# Mutating a nanobody against a DUF771 domain-containing protein

The target, a DUF771 domain-containing protein or one domain of it: MNKLIVNLENITVALPEDKVIIEKEEYDMLKKNANKGKYMTMNELLELLSVSRPWLIENILYRPSIKNDIDIEKNPNGFVKYPNSHGSKYLFLASKTKEYFEKNFREILLDT

The starting nanobody: ELQLVESGGGLVQAGGSLTVSCAASGFTFSKLFLGWSRQAPGKERELVAAITSGGITAYADTVKGRFTISRDNAKNTLYLQMNSLKPEDTAMYYCAATTRLKLRGGVRAFKYWGQGTQVTVSG

Predicted starting complex, target first:
């Protein structure tokens, strides 16, 4: 879409305090980077925690008390998308997942 | 093979601070699950702090708020900064590592151990 530019005398254009002007290319790069970091995969979580996939599945992801809290399909405040029967991948909300493990990892490590 | 060597132990007055270090070799350090444990005479070895490859930390209740575990992947070195030391912190401090957590249970989670460095807190 082309824009029409009209030059008017004695007009002040003010930018609201909560807005900035940036180039479209910079905006697109910032948006792409924001989306890139929003979720993490199973492999990224395994590396974050230094655990094996079977360990994570058995002790966290399918432990009933934990799954009921973190599964987005069981709890509106959940943050884990579990695979469905069609073989979809796990997705984890990155910030909520990191926060959860930072608060709970001691008990998970020592609860045996 | 993975080797762990602790250093920095010594005698310190109660209320003081001390940093112990653990140099690791023989494996990709950045991928290790690492920890510090301690053993006082006549007591069982207990896990004091742990840190994952991604930087998630855990602390025993007895040291939380006073001790800080950290890792420097560029130097292949694990640290334990100990502040507000008490006589009951007197122990042999051991560096511990495993390549991946496969077991729970504190010290049982770790396969590789250093020889230890003595920390003595006088009162």
């Amino acid at each position: 879409m082309n824009k029409l530019i009209v030059n008017l005398e004695n007009i002040t254009v003010a930018l609201p305090e909560d807005k900035v002007i940036i180039e479209k290319e910079e905006y697109d790069m910032l948006k792409k980077n924001a989306n890139k970091g929003k979720y993490m995969t199973m492999n990224e979580l395994l590396e974050l925690l230094s655990v094996s996939r079977p360990w994570l599945i058995e002790n966290i992801l399918y432990r009933p008390s934990i799954k009921n809290d973190i599964d987005i399909e069981k709890n509106p405040n959940g943050f884990v998308k579990y695979p469905n029967s069609h073989g979809s991948k796990y997705l984890f909300l990155a910030s909520k997942t990191k926060e959860y493990f930072e608060k709970n990892f001691r008990e998970i490590l020592l609860d045996t | 093979e993975l080797q762990l060597v602790e250093s920095g132990g010594g005698l310190v007055q109660a209320g003081g601070s001390l940093t112990v270090s653990c140099a690791a070799s023989g494996f990709t350090f950045s991928k290790l699950f690492l920890g510090w444990s301690r053993q006082a005479p006549g007591k069982e070895r207990e896990l004091v702090a742990a840190i994952t490859s991604g930087g998630i930390t855990a602390y025993a209740d007895t040291v939380k708020g006073r001790f800080t575990i950290s890792r420097d992947n560029a130097k292949n070195t694990l640290y334990l900064q100990m502040n507000s030391l008490k006589p009951e912190d007197t122990a042999m401090y051991y560096c511990a590592a495993t390549t991946r957590l496969k077991l729970r249970g504190g010290v049982r989670a770790f396969k590789y151990w250093g020889q230890g460095t003595q920390v003595t807190v006088s009162g």

The target's site combines helical residues, including Glu47, Leu48, Phe105, Arg106 and Leu109, with a loop from Ser50 to Ser52. Numbering runs sequentially along each chain, not by an antibody scheme. All structures and outcomes here are computed, not measured.

## F33H+A109W

Binder Phe33 rests against target Ser50, Phe105 and Leu109, while binder Ala109 grazes that leucine. What do histidine and tryptophan do here?

The variant ranks lower than the start, which stays. No reliable pose emerges, so contacts cannot explain the loss.

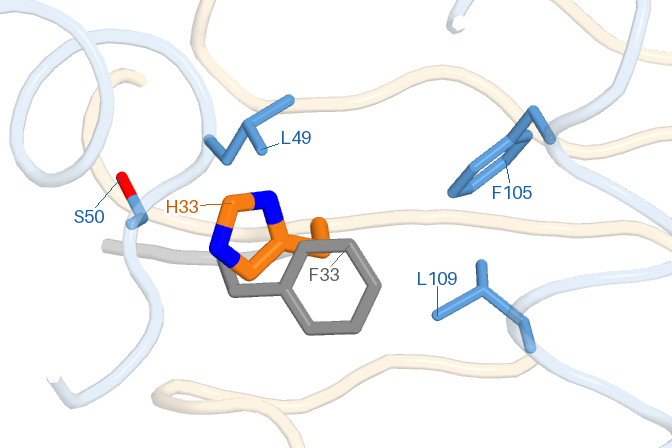
F33H, with the old side chain gray, the new one orange, and target Leu49, Ser50, Phe105 and Leu109 blue. Each close-up shows one of several predicted models, with close polar atoms joined by dashes; some don't hold up in repeat predictions, and the text doesn't count them.

## F33A+Y59D

Binder Tyr59 hydrogen-bonds through its backbone to target Arg106. What if it becomes aspartate while binder Phe33 loses its packed ring?

This design ranks far higher and becomes the best design so far. Binder Asp59 keeps the bond and adds a salt bridge to target Arg106, while binder Ala33 only brushes target Ser50. Charge pairing, relief of crowding or both may be responsible.

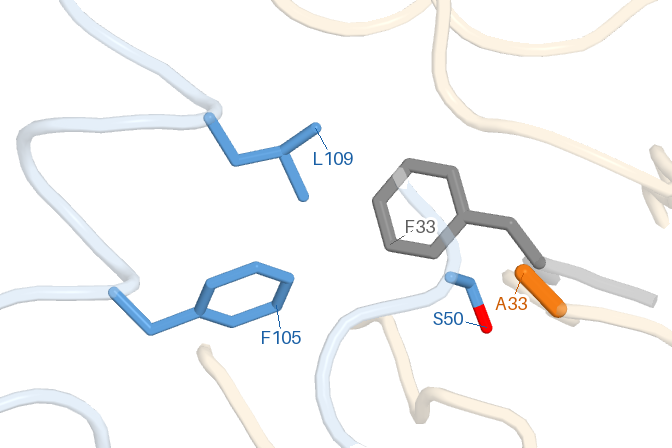
F33A beside target Ser50, Phe105 and Leu109.

## L101P+R104Q

In CDR3, binder Leu101 shares a backbone hydrogen bond with target Ser50 and contacts target Phe105 and Leu109. Binder Arg104 sits near the like-charged target Arg63. How do proline and glutamine fare?

They come out far behind, with no dependable pose. Proline lacks a backbone NH and restricts loop shape, which could disrupt the bond.

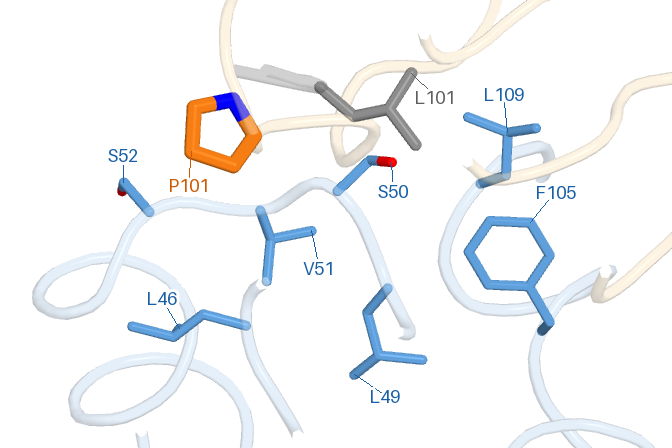
L101P laid onto the earlier pose, near target Ser50, Phe105 and Leu109.

## L101G+G106Y

Binder Leu101 and Gly106 bond backbone to backbone with target Ser50 and Leu109, respectively. What happens when one loses its side chain and the other gains a ring?

The pair is expected to hurt greatly, and its placement is uncertain. Lost leucine packing or a crowded turn could explain this.

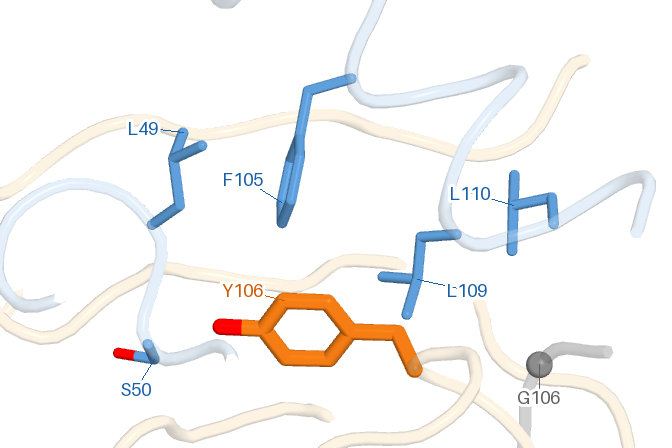
G106Y on the earlier pose, near target Phe105, Leu109 and Leu110.

## S53H+D59Q

In CDR2, binder Ser53 hydrogen-bonds to target Ser50 and the Glu47 backbone, while binder Asp59 pairs with target Arg106. Where do histidine and glutamine leave the design?

It ranks lower. The histidine gains contacts with target Glu47 but loses the side-chain bond to target Ser50, and the glutamine scarcely reaches target Arg106. The losses probably outweigh the gains.

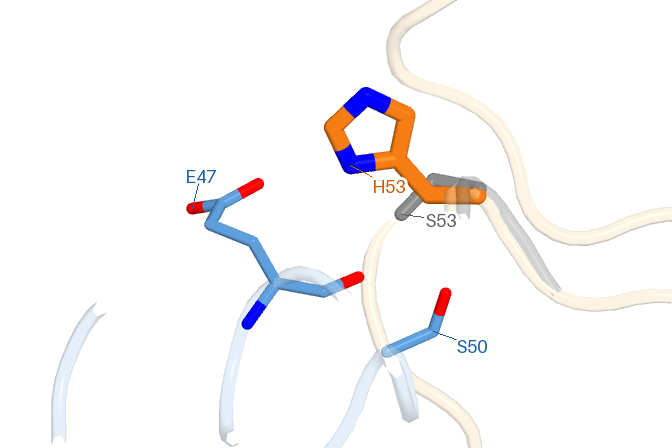
S53H beside target Glu47 and Ser50.

## I56Q+L101D

Binder Ile56 lies against target Leu48, Glu102 and Phe105, and binder Leu101 meets the same phenylalanine. What follows if both turn polar?

The variant falls far behind and has no trustworthy pose. Burying an amide or a charge against this largely nonpolar patch is probably costly.

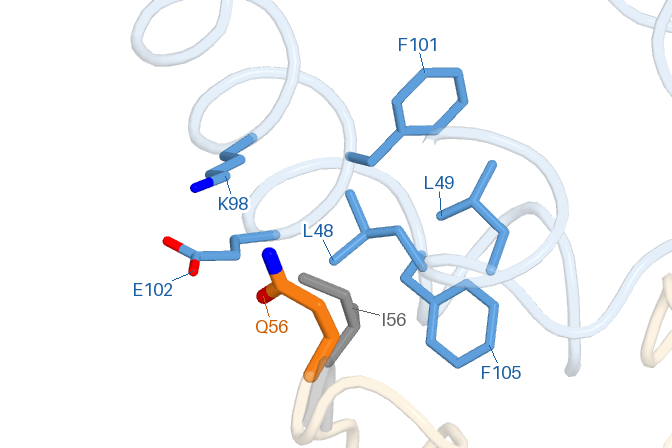
I56Q on the earlier pose, among target Leu48, Glu102 and Phe105.

## T52W+G106V

Binder Thr52 hydrogen-bonds to the target's Leu48 backbone and nestles against its Leu49, Ser50 and Phe105. Binder Gly106 bonds to target Leu109. How do larger residues compare?

They rank far lower, without a settled pose. Tryptophan removes the bonding hydroxyl and valine limits backbone flexibility, and either could matter.

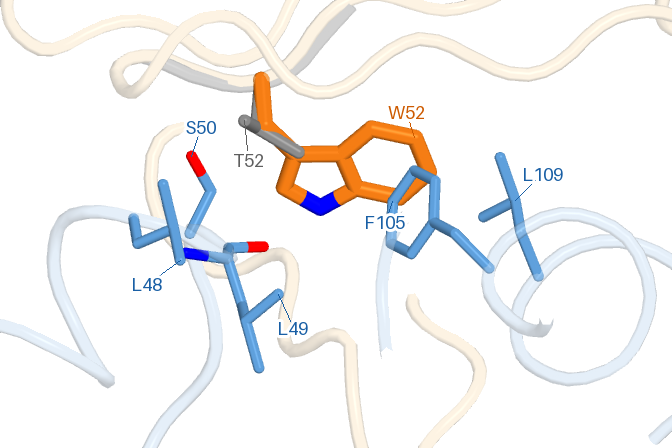
T52W on the earlier pose, by target Leu48, Leu49, Ser50 and Phe105.

## G54E+I56T

Binder Gly54 skims target Glu47 and Leu48, while binder Ile56 covers target Leu48, Glu102 and Phe105. What is the effect of glutamate and threonine?

This round comes out far behind, with no reliable placement. The glutamate may repel target Glu47, and threonine offers less nonpolar surface.

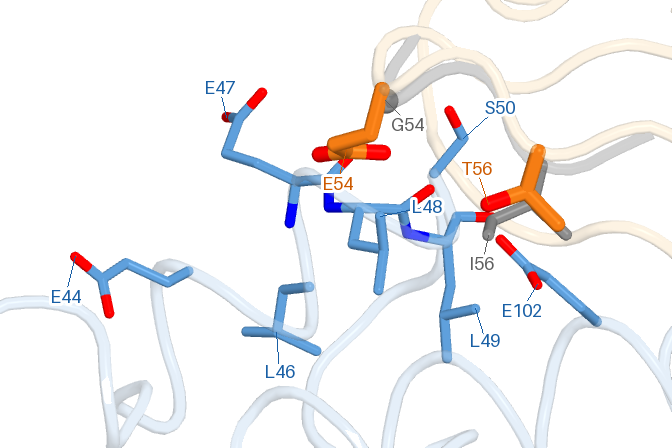
G54E+I56T on the earlier pose, near target Glu47, Leu48 and Glu102.

## S53Y+A109L

Binder Ser53 bonds to target Glu47 and Ser50, and binder Ala109 lightly touches target Leu109. What does added bulk do?

It is expected to hurt. The new leucine packs against target Leu109 and the tyrosine against target Glu47, but serine's side-chain hydrogen bonds vanish. As with histidine, a ring seems a poor substitute for that small hydroxyl.

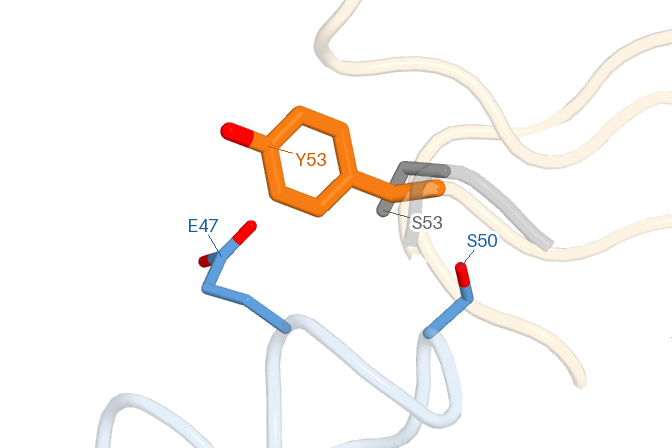
S53Y beside target Glu47 and Ser50.

## R100W+R104T

Binder Arg100 now only grazes the target's Ser50 loop, and binder Arg104 neighbors target Arg63. How does replacing both arginines turn out?

The design ranks lower. Tryptophan spreads over target Leu46 and the loop, while threonine brushes target Thr112. More packing and less repulsion look favorable, so these contacts leave the result unexplained.

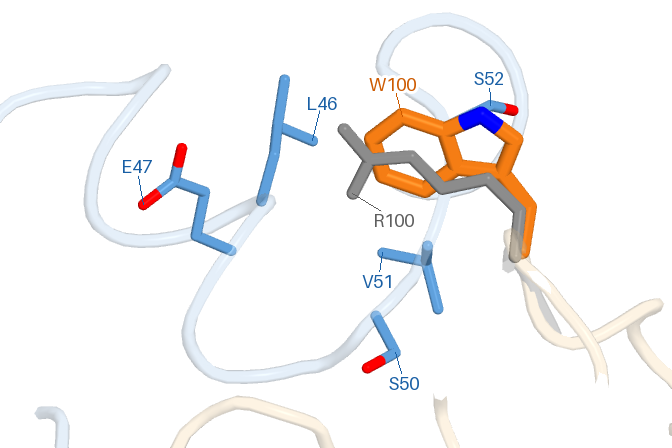
R100W with target Leu46, Glu47, Ser50, Val51 and Ser52.

## R104L+A109T

Suppose binder Arg104, near target Arg63, becomes leucine, and binder Ala109, at the edge of target Leu109, becomes threonine. Where does that rank?

It comes out behind. The new leucine makes backbone bonds with target Ile108 and Leu109 and contacts target Asp111, while threonine adds little. Every enlargement of binder Ala109 accompanies a loss, hinting at limited room, though no round isolates it.

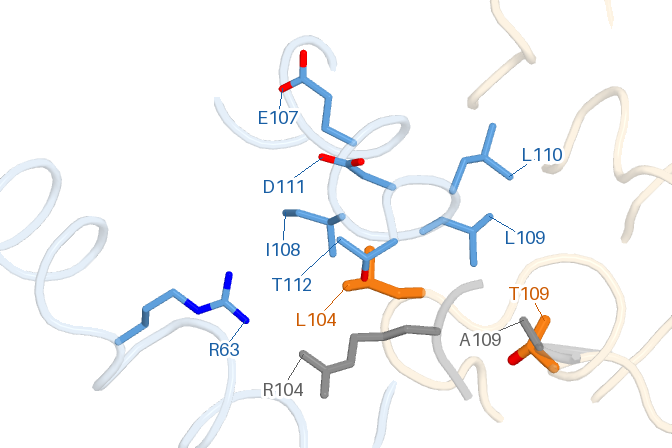
R104L+A109T near target Arg63, Ile108, Leu109 and Asp111.

## T52I+L101V

Binder Thr52 bonds to target Leu48, and both it and binder Leu101 touch target Ser50 and Phe105. What do these modest size changes bring?

The variant ranks far lower, and its pose is unresolved. Isoleucine cannot make threonine's side-chain bond, and valine may be too short to fill leucine's place.

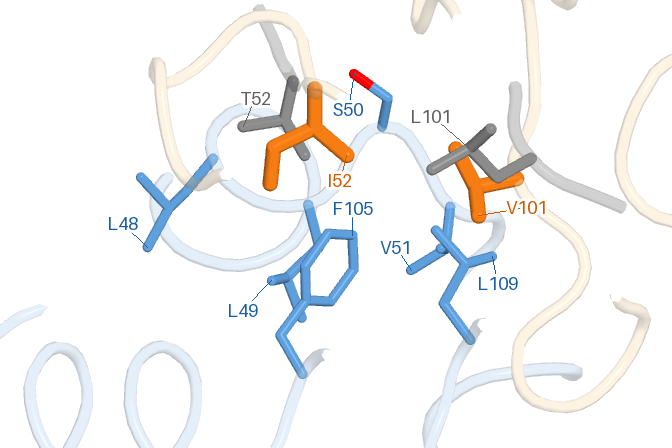
T52I+L101V among target Leu48, Ser50, Phe105 and Leu109.

## R100Q+R104Y

Binder Arg100 skims the target loop, and binder Arg104 lies near target Arg63. What about glutamine and tyrosine?

The prediction is about level, so the best design so far stays. Glutamine contacts target Ser52, while tyrosine leans on target Arg63 and Ile108 and makes a backbone bond with the latter. These contacts bring no evident net benefit.

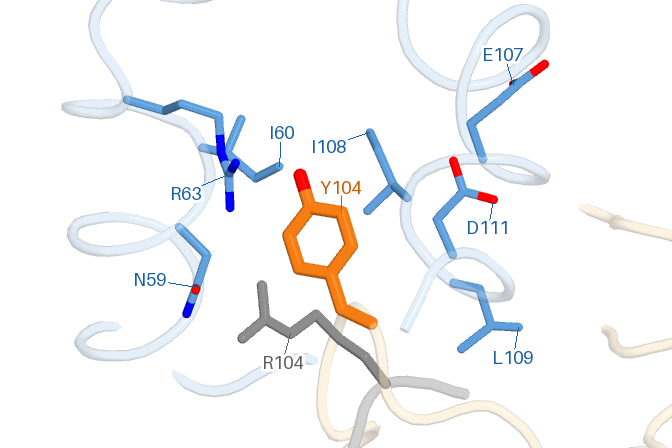
R104Y near target Arg63 and Ile108.

## L101I+L103G

Binder Leu101 contacts target Ser50, Phe105 and Leu109, whereas binder Leu103 has no steady partner. How do isoleucine and glycine perform?

They come out ahead and are carried forward. Binder Ile101 keeps those contacts and adds target Val51, binder Gly103 hydrogen-bonds through its backbone to target Trp55, and binder Gly54 gains a backbone bond to target Leu48. A closer nonpolar fit, a more flexible loop or both may contribute.

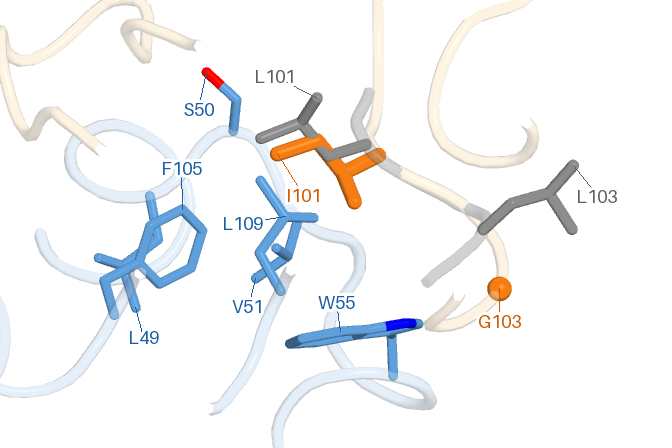
L101I+L103G with target Ser50, Val51, Trp55, Phe105 and Leu109.

## R100K+K111D

Binder Arg100 now bonds to the target's Leu46 backbone and touches its Val51 and Ser52. Binder Lys111 makes no lasting contact. What do lysine and aspartate change?

The pair ranks higher, giving a new best design so far. Binder Lys100 forms a salt bridge with target Glu47 and still touches target Val51. That bridge is a plausible cause, although binder Asp111, also without steady contact, could act indirectly.

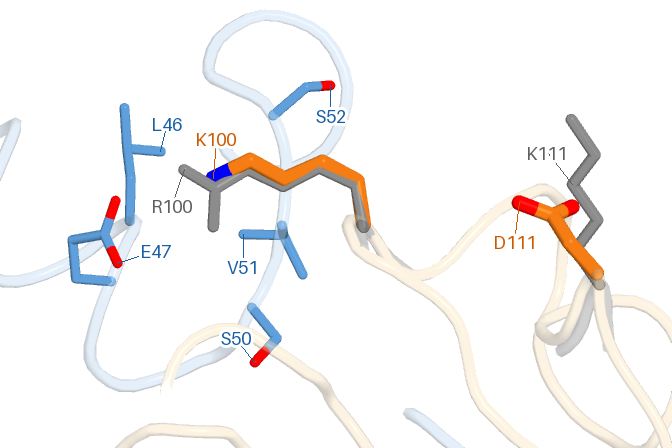
R100K+K111D with target Leu46, Glu47, Val51 and Ser52.

## K100L+G105L

Binder Lys100 pairs with target Glu47, and binder Gly105 just reaches target Leu109. What if both become leucine?

These mutations are expected to hurt and are not kept. Binder Leu100 rests on target Val51 and Ser52, and binder Leu105 on target Leu109, but this packing apparently cannot repay the lost salt bridge.

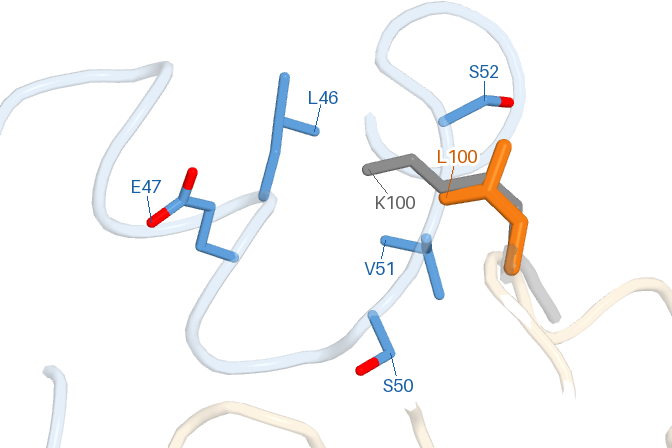
K100L beside target Glu47, Val51 and Ser52.

## What this target wants

The best design overall carries F33A+Y59D+R100K+L101I+L103G+K111D: ELQLVESGGGLVQAGGSLTVSCAASGFTFSKLALGWSRQAPGKERELVAAITSGGITADADTVKGRFTISRDNAKNTLYLQMNSLKPEDTAMYYCAATTKIKGRGGVRAFDYWGQGTQVTVSG

It ranks far higher than the start, and its predicted interface is moderately confident.

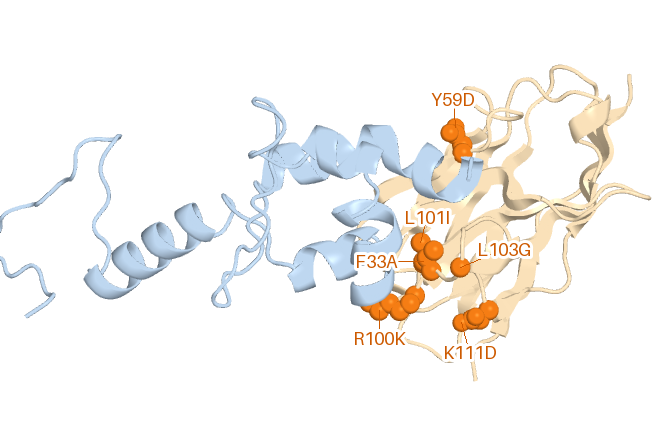
The final complex, with the target pale blue, the binder pale orange and side chains that differ from the start as orange spheres.

Because mutations come in pairs, individual preferences are inferences. In the binder's CDR2, the predictions favor small hydrogen-bonding residues, Thr52, Ser53 and Gly54, along target Glu47 to Ser50. They favor nonpolar binder Ile56 and Ile101 around target Phase105, and flexible binder Gly103 and Gly106 for backbone bonds to target Trp55 and Leu109. Complementary charges complete the interface, with binder Asp59 and Asp61 meeting target Arg106 and binder Lys100 meeting target Glu47.

The predictions disfavor polar or shorter residues at binder positions 56 and 101, proline at 101, and added bulk at 52 to 54, 106 and 109. Extra packing alone is an unreliable guide, especially when it costs a hydrogen bond or salt bridge.